Reading an antibody's interface with a cupin domain

The starting design is an antibody Fv whose heavy chain (HC) and light chain (LC) sit against a loop-rich, acidic face of a cupin type-2 domain-containing protein from Croceibacterium. All structures and binding effects described here come from computation, and none has been measured.

The target, possibly one domain of the full protein: MAVFNKDIIAQTTKNTHWQKEVYYDEQCQIVMMHIEPGMDIGEETHEADQTTFFVSGEGQAVIDGSKTKVSENHLIVIPKGANHNIINKGDEPLKLFTIYSPPAEPEGVSFKTKEEAEEAEDD

The starting design: VH: EVQLVESGGGLVQPGGSLRLSCAASGFTLSDYYIHWVRQAPGKGLEWVASINPRTGGTSYADSVKGRFTISADTSKNTAYLQMNSLRAEDTAVYYCARASHVKGYFGRLTLILDYWGQGTLVTVSS VL: DIQMTQSPSSLSASVGDRVTITCRASQSIRKYLAWYQQKPGKAPKLLIYSADKLYSGVPSRFSGSRSGTDFTLTISSLQPEDFATYYCQQNLNSPYTFGQGTKVEIK

Predicted complex (target, then binder):
């Protein structure tokens, strides 16, 4: 039985998609993100717990109004139902991957830009 | 039956303090965000503050930051708004409201203010 | 902060009229828009959420729509109980701002 086994740091470093799923099952979804300077994810609330690991860049996580700096090698856990945003505060891309428990994005999610993702959500 | 009952309004001098209470019944406070929304006499609605009672996370309008503190006591099923350094422009009816999440786009939750209290009047006057 | 501008500020209408109220956001709020009804001396009541979703128990004569940053609340056939003030609210980002309101009066 094949297991998911990837160099996730290398994959996330190379990723230029706004969102790109790398793993999906009924209990767990892993999505890479690339956030350009001056951008944020936007306020969101999920029914899933969200574990986010920051691969590179400088940012701010806002979780229910509590602001914290995030950068390379930081890991945050956002509990389900908590309102949150992730903001790029640096001059370089903010690169991260998120583990959702359970899945919180459509299976196979892949968007090159934030605008594409938002257009799909509005539909 | 879901109910929210505000109390603690009254007349206060500028620079004074007042604490509003929002007693919840028919639901568990920690399952929902609680918002305070105010309405000056003859004016529109203004969002003031919100709290997630489960996490204690808070958010405030710029007009009240540093002066108002929203809090919750889940053992009493009650939210509070501590108002300090009150000004004449804070005169309003203050509503508390339950913010429910409904499902939006896959896995996402959308905010709705589905139940409101009847309000409590705060008058700030010399 | 995202500003919400309603128009008109007030309107007069007769029972049976079709009434349209608009709300414009100062920047994109996608579908994160709710409509509330408020009668004098009463708390607001939710009518529409997510721009066009009817809240439970709200009569089907109420509907919402979106075109870009312009949002519309429509009452297809005004009833006596619909004379009230209507507010839009964006709920994409805090602070969760309201429009200034539209008063619907009997003609």
């Amino acid at each position: 039985m094949a297991v998911f086994n990837k160099d996730i740091i290398a994959q996330t470093t190379k990723n230029t998609h706004w969102q790109k799923e790398v793993y999906y099952d009924e209990q767990c979804q892993i999505v890479m993100m690339h956030i350009e300077p001056g951008m944020d994810i936007g306020e969101e609330t999920h029914e899933a717990d969200q574990t986010t690991f920051f691969v590179s860049g400088e940012g701010q996580a806002v979780i229910d109004g509590s602001k914290t700096k995030v950068s390379e090698n930081h890991l945050i856990v956002i509990p389900k139902g908590a309102n949150h945003n992730i903001i790029n505060k640096g001059d370089e891309p903010l690169k991260l991957f998120t583990i959702y428990s359970p899945p919180a994005e459509p299976e196979g999610v892949s968007f090159k830009t934030k605008e594409e993702a938002e257009e799909a959500e509005d539909d | 039956e879901v109910q929210l009952v505000e109390s603690g309004g009254g007349l206060v001098q500028p620079g004074g303090s007042l604490r509003l209470s929002c007693a919840a019944s028919g639901f568990t406070l920690s399952d929902y965000y609680i918002h305070w929304v105010r309405q000056a006499p003859g004016k529109g609605l203004e969002w003031v503050a919100s709290i997630n009672p489960r996490t204690g996370g808070t958010s405030y309008a710029d007009s009240v930051k540093g002066r108002f503190t929203i809090s919750a006591d889940t053992s009493k099923n009650t939210a509070y708004l501590q108002m300090n350094s009150l000004r004449a422009e804070d005169t309003a009816v203050y509503y508390c409201a339950r913010a429910s999440h409904v499902k939006g786009y896959f896995g996402r939750l959308t905010l709705i203010l589905d139940y409101w209290g009847q309000g409590t009047l705060v008058t700030v006057s010399s | 902060d995202i500003q919400m501008t309603q128009s008109p500020s007030s309107l007069s209408a007769s029972v049976g009229d079709r009434v349209t109220i608009t709300c414009r956001a100062s920047q994109s709020i996608r579908k994160y828009l709710a409509w509330y009804q408020q009668k004098p001396g009463k708390a607001p009541k939710l009518l529409i959420y997510s721009a066009d979703k009817l809240y439970s128990g709200v009569p089907s004569r109420f509907s919402g729509s979106r075109s870009g940053t312009d949002f519309t609340l429509t009452i297809s056939s005004l009833q006596p109980e619909d004379f009230a003030t209507y507010y839009c609210q964006q709920n994409l980002n805090s602070p969760y701002t309201f429009g200034q309101g539209t008063k619907v009066e009997i003609k």

Residues are numbered sequentially along each chain, without an antibody numbering scheme. HC Y33, N52 and T55 surround target D64. CDR-H3 runs along target T45 to E47 and A104 to P106, with HC R108 forming salt bridges to target E44, E105 and E121. CDR-L3 meets target E43, while LC R30, K31 and R66 face the helix carrying target E121 and D122. Each variant is built on, and compared with, the working design, meaning the best one so far.

1. Q: What does HC G57E + LC R30H + LC S94D do to the starting design? A: The predicted effect is strongly negative. The variant cannot be placed reliably on the target, so its contacts are unknown. In the starting design, HC G57 lies at the edge of target D64, LC R30 forms salt bridges with target E121 and D122, and LC S94 hydrogen-bonds to target E43. Putting acids beside acids while removing an arginine plausibly causes repulsion, though no single change can be blamed. The starting design remains the working design.

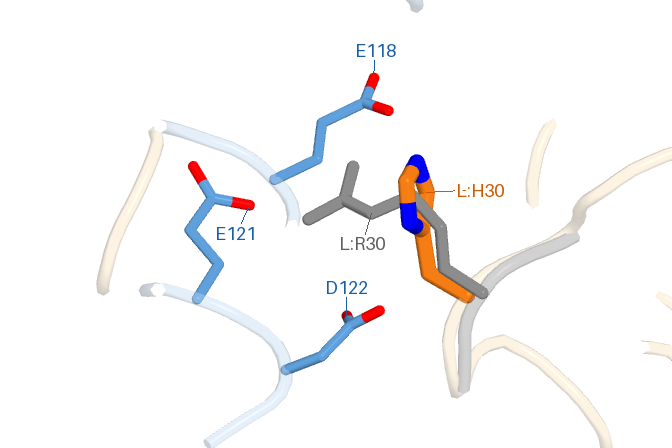
LC R30H near target E118, E121 and D122, with the variant laid onto the earlier design's pose; the old side chain is gray, the new one orange and the target's residues blue. Throughout, dashed lines are the polar contacts of just the one model drawn; the discussion ignores those that don't recur across predictions.

2. Q: How does LC Y32N + LC Y96R fare? A: It is far inferior by the score and is dropped. LC Y32 only grazes target E121, whereas LC Y96 in CDR-L3 hydrogen-bonds to target E43. Arginine might seem a natural partner for that glutamate, but no dependable binding geometry emerges. Position 96 typically lies where the two antibody chains meet, so a charge there, or the loss of either ring, may unsettle the loops.

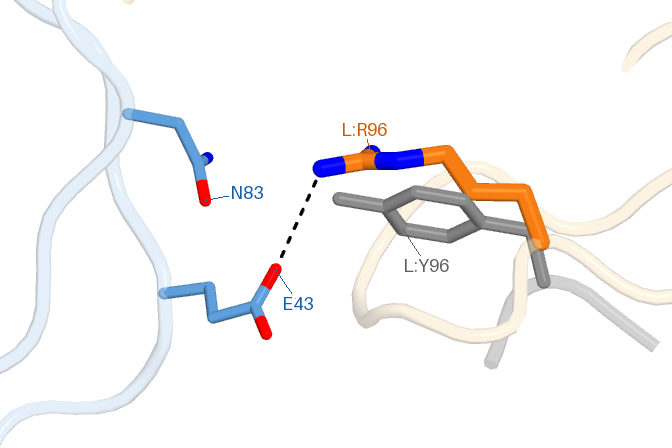
LC Y96R, shown with target E43 and N83.

3. Q: What follows from HC T58A + LC N93Q? A: The modelled interaction gets stronger, and this becomes the working design. HC position 58 in CDR-H2 bonds to target D64 backbone to backbone, which alanine does as readily as threonine. LC Q93 rests against target E43 just as the shorter asparagine does. The contacts are unchanged, so they neither explain the gain nor show which change supplies it.

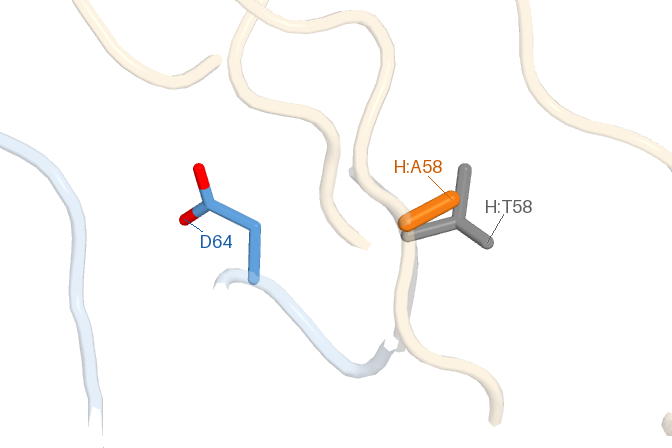
HC T58A beside target D64.

4. Q: Where does HC R54Y + HC L109K lead? A: To a variant that is much inferior by the score and is set aside. In the working design, HC R54 hydrogen-bonds to the backbone of target K80. HC L109 lies along target T45, H46 and E47 and shares a backbone bond with T45. The variant has no trustworthy placement. Lysine may suit this snug site poorly despite the nearby acid, but losing the arginine could matter too.

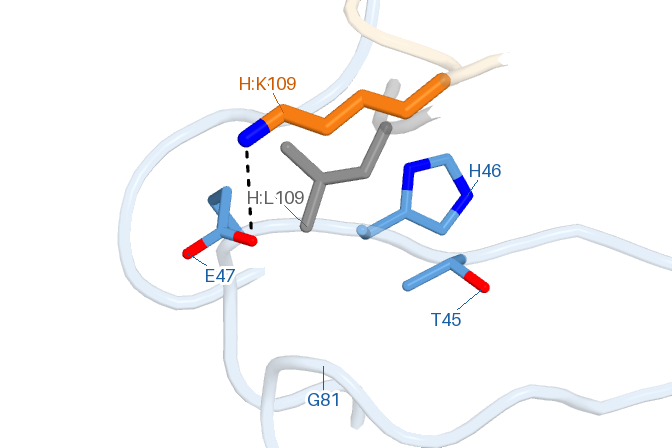
HC L109K among target T45, H46, E47 and G81.

5. Q: What happens with HC G104I alone, in CDR-H3? A: The predicted effect is large and positive, and the change is carried forward. Neither glycine nor isoleucine makes lasting contact with the target here, but other residues shift. HC H101 now touches target T45 and G81, and HC G107 gains a backbone bond to target A104. Meanwhile HC R108 stops leaning on target H46, and LC R30 loses its salt bridge to target D122. One reasonable inference is that replacing flexible glycine with a branched residue steadies the loop in a shape that fits.

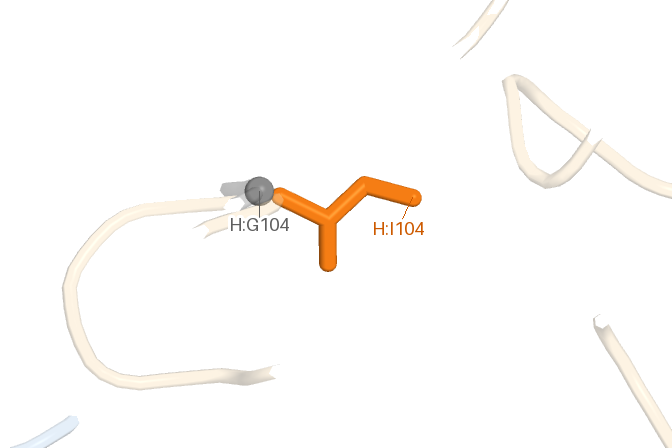
HC G104I, with no target residue near enough to be drawn.

6. Q: How does the design respond to HC Y33Q + HC Y105G + HC L109S? A: The modelled interaction gets much weaker, and the changes are discarded. HC Y33 in CDR-H1 normally lies against target D64 and hydrogen-bonds to it and to the backbone of target G81 and N83. HC Y105 covers target P106 and E121, and HC L109 lines target T45 to E47. With these bulky side chains replaced by smaller ones, the complex cannot be modelled with confidence. Lost packing is a likely cause, though its division among the changes is unknown.

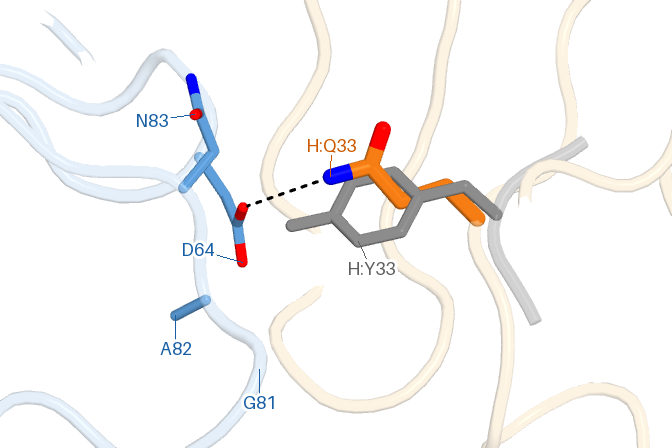
HC Y33Q with target D64, G81, A82 and N83.

7. Q: What is the result of LC L92S + LC S94F? A: The variant is about level by the score, so the working design stays. LC position 92 only brushes target E43 with either residue. LC F94 keeps the backbone bond to E43 but lacks serine's hydroxyl and its hydrogen bond. HC R108 gains a bond to target H46, while a few contacts fade, including the one between HC G107 and target A104. Neither that bond nor the hydroxyl appears essential.

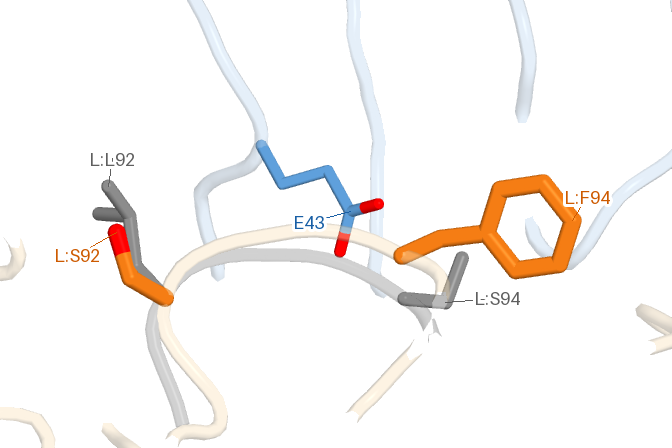
LC S94F and LC L92S next to target E43.

8. Q: What does HC L109S do on its own? A: The predicted effect is negative, and leucine is retained. Serine preserves the backbone bond to target T45 but gives up the packing along T45, H46 and E47. Other links go too, including the salt bridge from HC K103 to target E47, although LC R30 regains its bridge to target D122. This single change suggests that leucine's nonpolar bulk matters beyond the backbone bond. The drop is smaller than in variant 6, so the other changes there probably added to the loss.

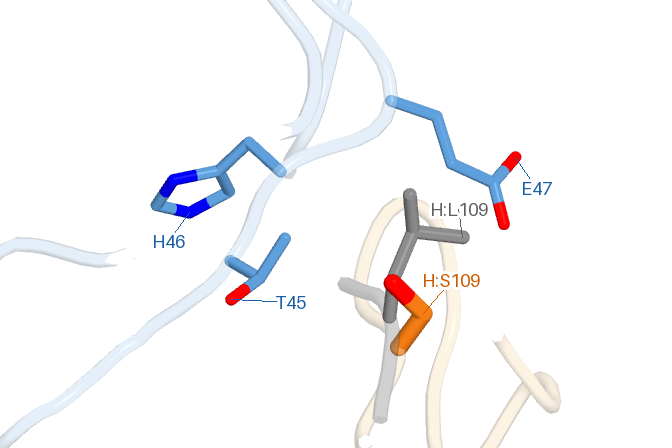
HC L109S against target T45, H46 and E47.

9. Q: What comes of HC G107V + LC S94N? A: The modelled interaction weakens sharply, and neither change is kept. HC G107 makes backbone bonds with target E47 and A104. Valine keeps the first and trades the second for side-chain contact with A104. LC N94 reproduces serine's bonds to target E43, and LC R30 recovers its bridge to target D122. Such modest shifts do not explain so large a fall. Valine may strain a backbone shape that glycine adopts easily, but the pairing leaves this unproven.

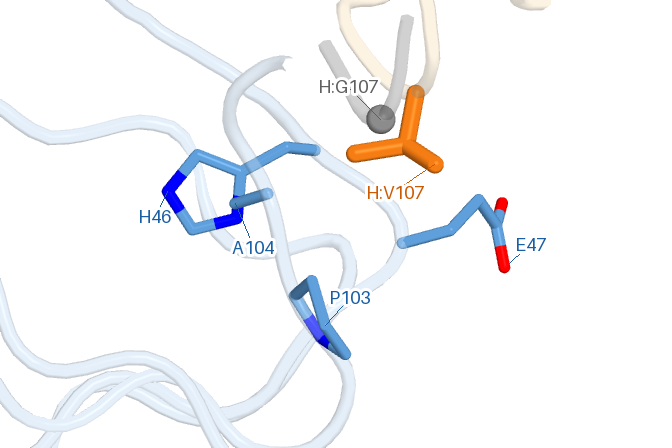
HC G107V near target H46, E47, P103 and A104.

10. Q: How does HC Y33A + HC R108M + LC K31W compare? A: The predicted effect is heavily negative, so the working design stands. HC A33 cannot reach target D64, G81 or N83. HC M108 nestles against target E44 and H46 but, being uncharged, forfeits the salt bridges to E44, E105 and E121. LC W31 merely skims target E121 and D122, where lysine bonds to the E121 backbone. The polar contacts of HC Y33 and R108 are the likeliest costly losses, though neither is tested alone.

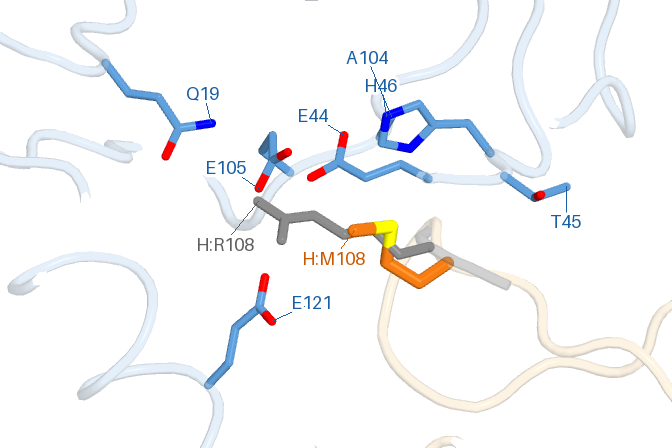
HC R108M with target Q19, E44, T45, H46, A104, E105 and E121.

11. Q: What about HC N52Y, in CDR-H2? A: The predicted effect is roughly neutral, and asparagine stays. HC N52 both touches and hydrogen-bonds to target D64. Tyrosine loses the bond but spreads over target D64, G81 and A82, so broader packing may make up for it. As in variant 7, HC R108 picks up target H46, while HC H101 leaves target T45 and HC G107 loses its bond to target A104.

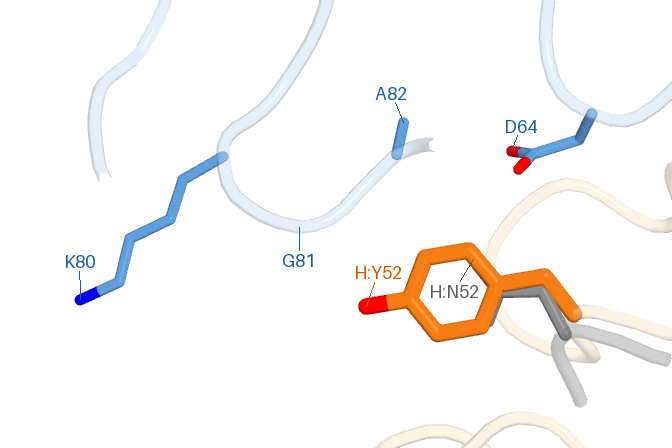
HC N52Y alongside target D64, K80, G81 and A82.

12. Q: What does HC G107R + LC L92D + LC Y96F bring? A: This variant is inferior by the score and goes no further. HC R107 keeps the backbone bond to target E47 but not to A104. It also touches target E47, P102 and A104 and bonds to the P103 backbone. LC F96 loses tyrosine's hydrogen bond to target E43, and LC D92 puts a negative charge near that glutamate. Those costs, or the loss of glycine, may outweigh the added contacts.

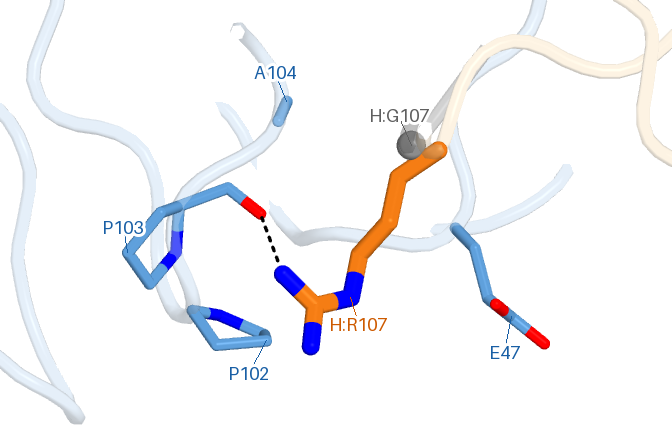
HC G107R with target E47, P102, P103 and A104.

13. Q: What is the effect of LC L92K + LC S94T? A: The variant is superior by the score and takes over as the working design. LC T94 keeps serine's bonds to target E43 and adds packing against it, presumably through its methyl group. LC K92 remains only marginally in contact, but its charge may complement the acidic surface. Elsewhere, HC Y105 leaves target P106 and bonds to D122, HC R108 bonds to target H46, and HC K103 loses its bridge to target E47. Either change could be responsible for the gain.

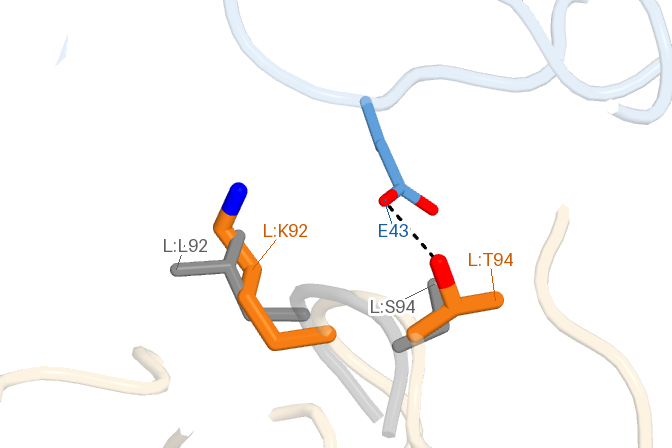
LC S94T and LC L92K beside target E43.

14. Q: How does HC N52T + HC A58L + HC F106M turn out? A: The modelled interaction gets weaker, and the variant is left behind. HC T52 still touches target D64 but loses the hydrogen bond, without the wider packing that tyrosine offers in variant 11. HC L58 keeps the backbone bond to D64. HC M106 covers the same target A104, E105 and P106 as phenylalanine, though a flexible chain may fit them less well than a flat ring. The changes' separate effects remain unresolved.

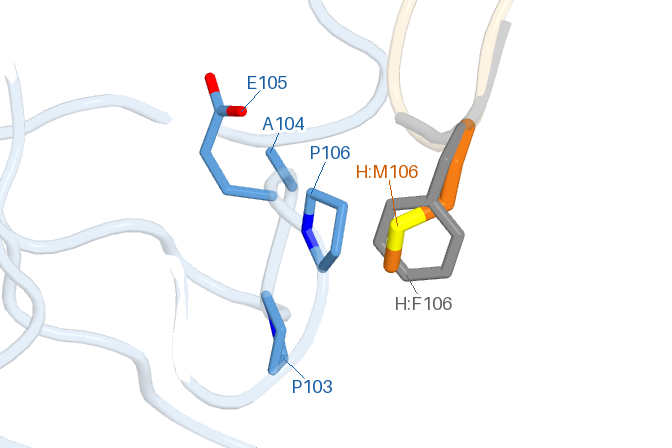
HC F106M over target P103, A104, E105 and P106.

15. Q: What does HC D31S + HC H101L + HC L113I yield? A: The predicted effect is positive, and the changes are all kept. HC positions 31 and 113 make no consistent target contact before or after. HC L101 still rests on target G81 but loses histidine's bond to its backbone. HC R108 adds packing with target E44, LC R30 shifts from target D122 toward E121, and HC Y105 lets go of both. These contacts offer no clear explanation. Removing an acid from a binder facing an acidic surface may help, as may better packing within CDR-H3.

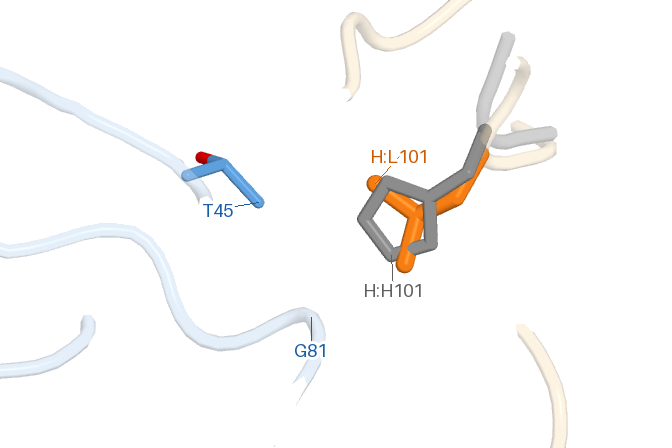
HC H101L near target T45 and G81.

Variant 15 is the best design overall and is far superior to the start by the score, with a confidently modelled interface. It carries HC D31S + T58A + H101L + G104I + L113I and LC L92K + N93Q + S94T.

The final design: VH: EVQLVESGGGLVQPGGSLRLSCAASGFTLSSYYIHWVRQAPGKGLEWVASINPRTGGASYADSVKGRFTISADTSKNTAYLQMNSLRAEDTAVYYCARASLVKIYFGRLTLIIDYWGQGTLVTVSS VL: DIQMTQSPSSLSASVGDRVTITCRASQSIRKYLAWYQQKPGKAPKLLIYSADKLYSGVPSRFSGSRSGTDFTLTISSLQPEDFATYYCQQNKQTPYTFGQGTKVEIK

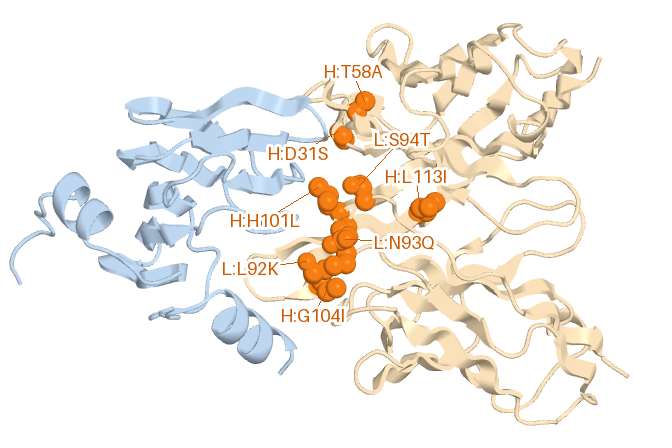
The whole final complex, with the target pale blue, the binder pale orange and the side chains that differ from the start as orange spheres.

What, then, does this target want? The predictions favor a CDR-H3 with nonpolar bulk at HC L109 along target T45 to E47, and isoleucine at HC 104, which probably shapes the loop. The best design also keeps an aromatic HC F106 over target P103 to P106, glycine at HC 107, and the positive HC R108 among target E44, E105 and E121, although these are only ever changed in combination.

Around target D64, the predictions favor keeping the hydrogen-bonding HC Y33, supported by HC N52, T55 and the backbone of A58; tyrosine is also tolerated at HC 52. Target E43 is well served by LC Q93 and the small hydroxyl-bearing LC T94, while LC R30 and R66 supply positive charge for target E121 and D122.

The predictions argue against shrinking HC L109 and, less conclusively, against replacing HC Y33, G107, R108 or LC Y96, or adding acids near the target's own. Positive charge is no general remedy, since the variants with LC R96, HC K109 or HC R107 all score lower. What they favor is charge in suitable places, together with close packing and a well-shaped CDR-H3.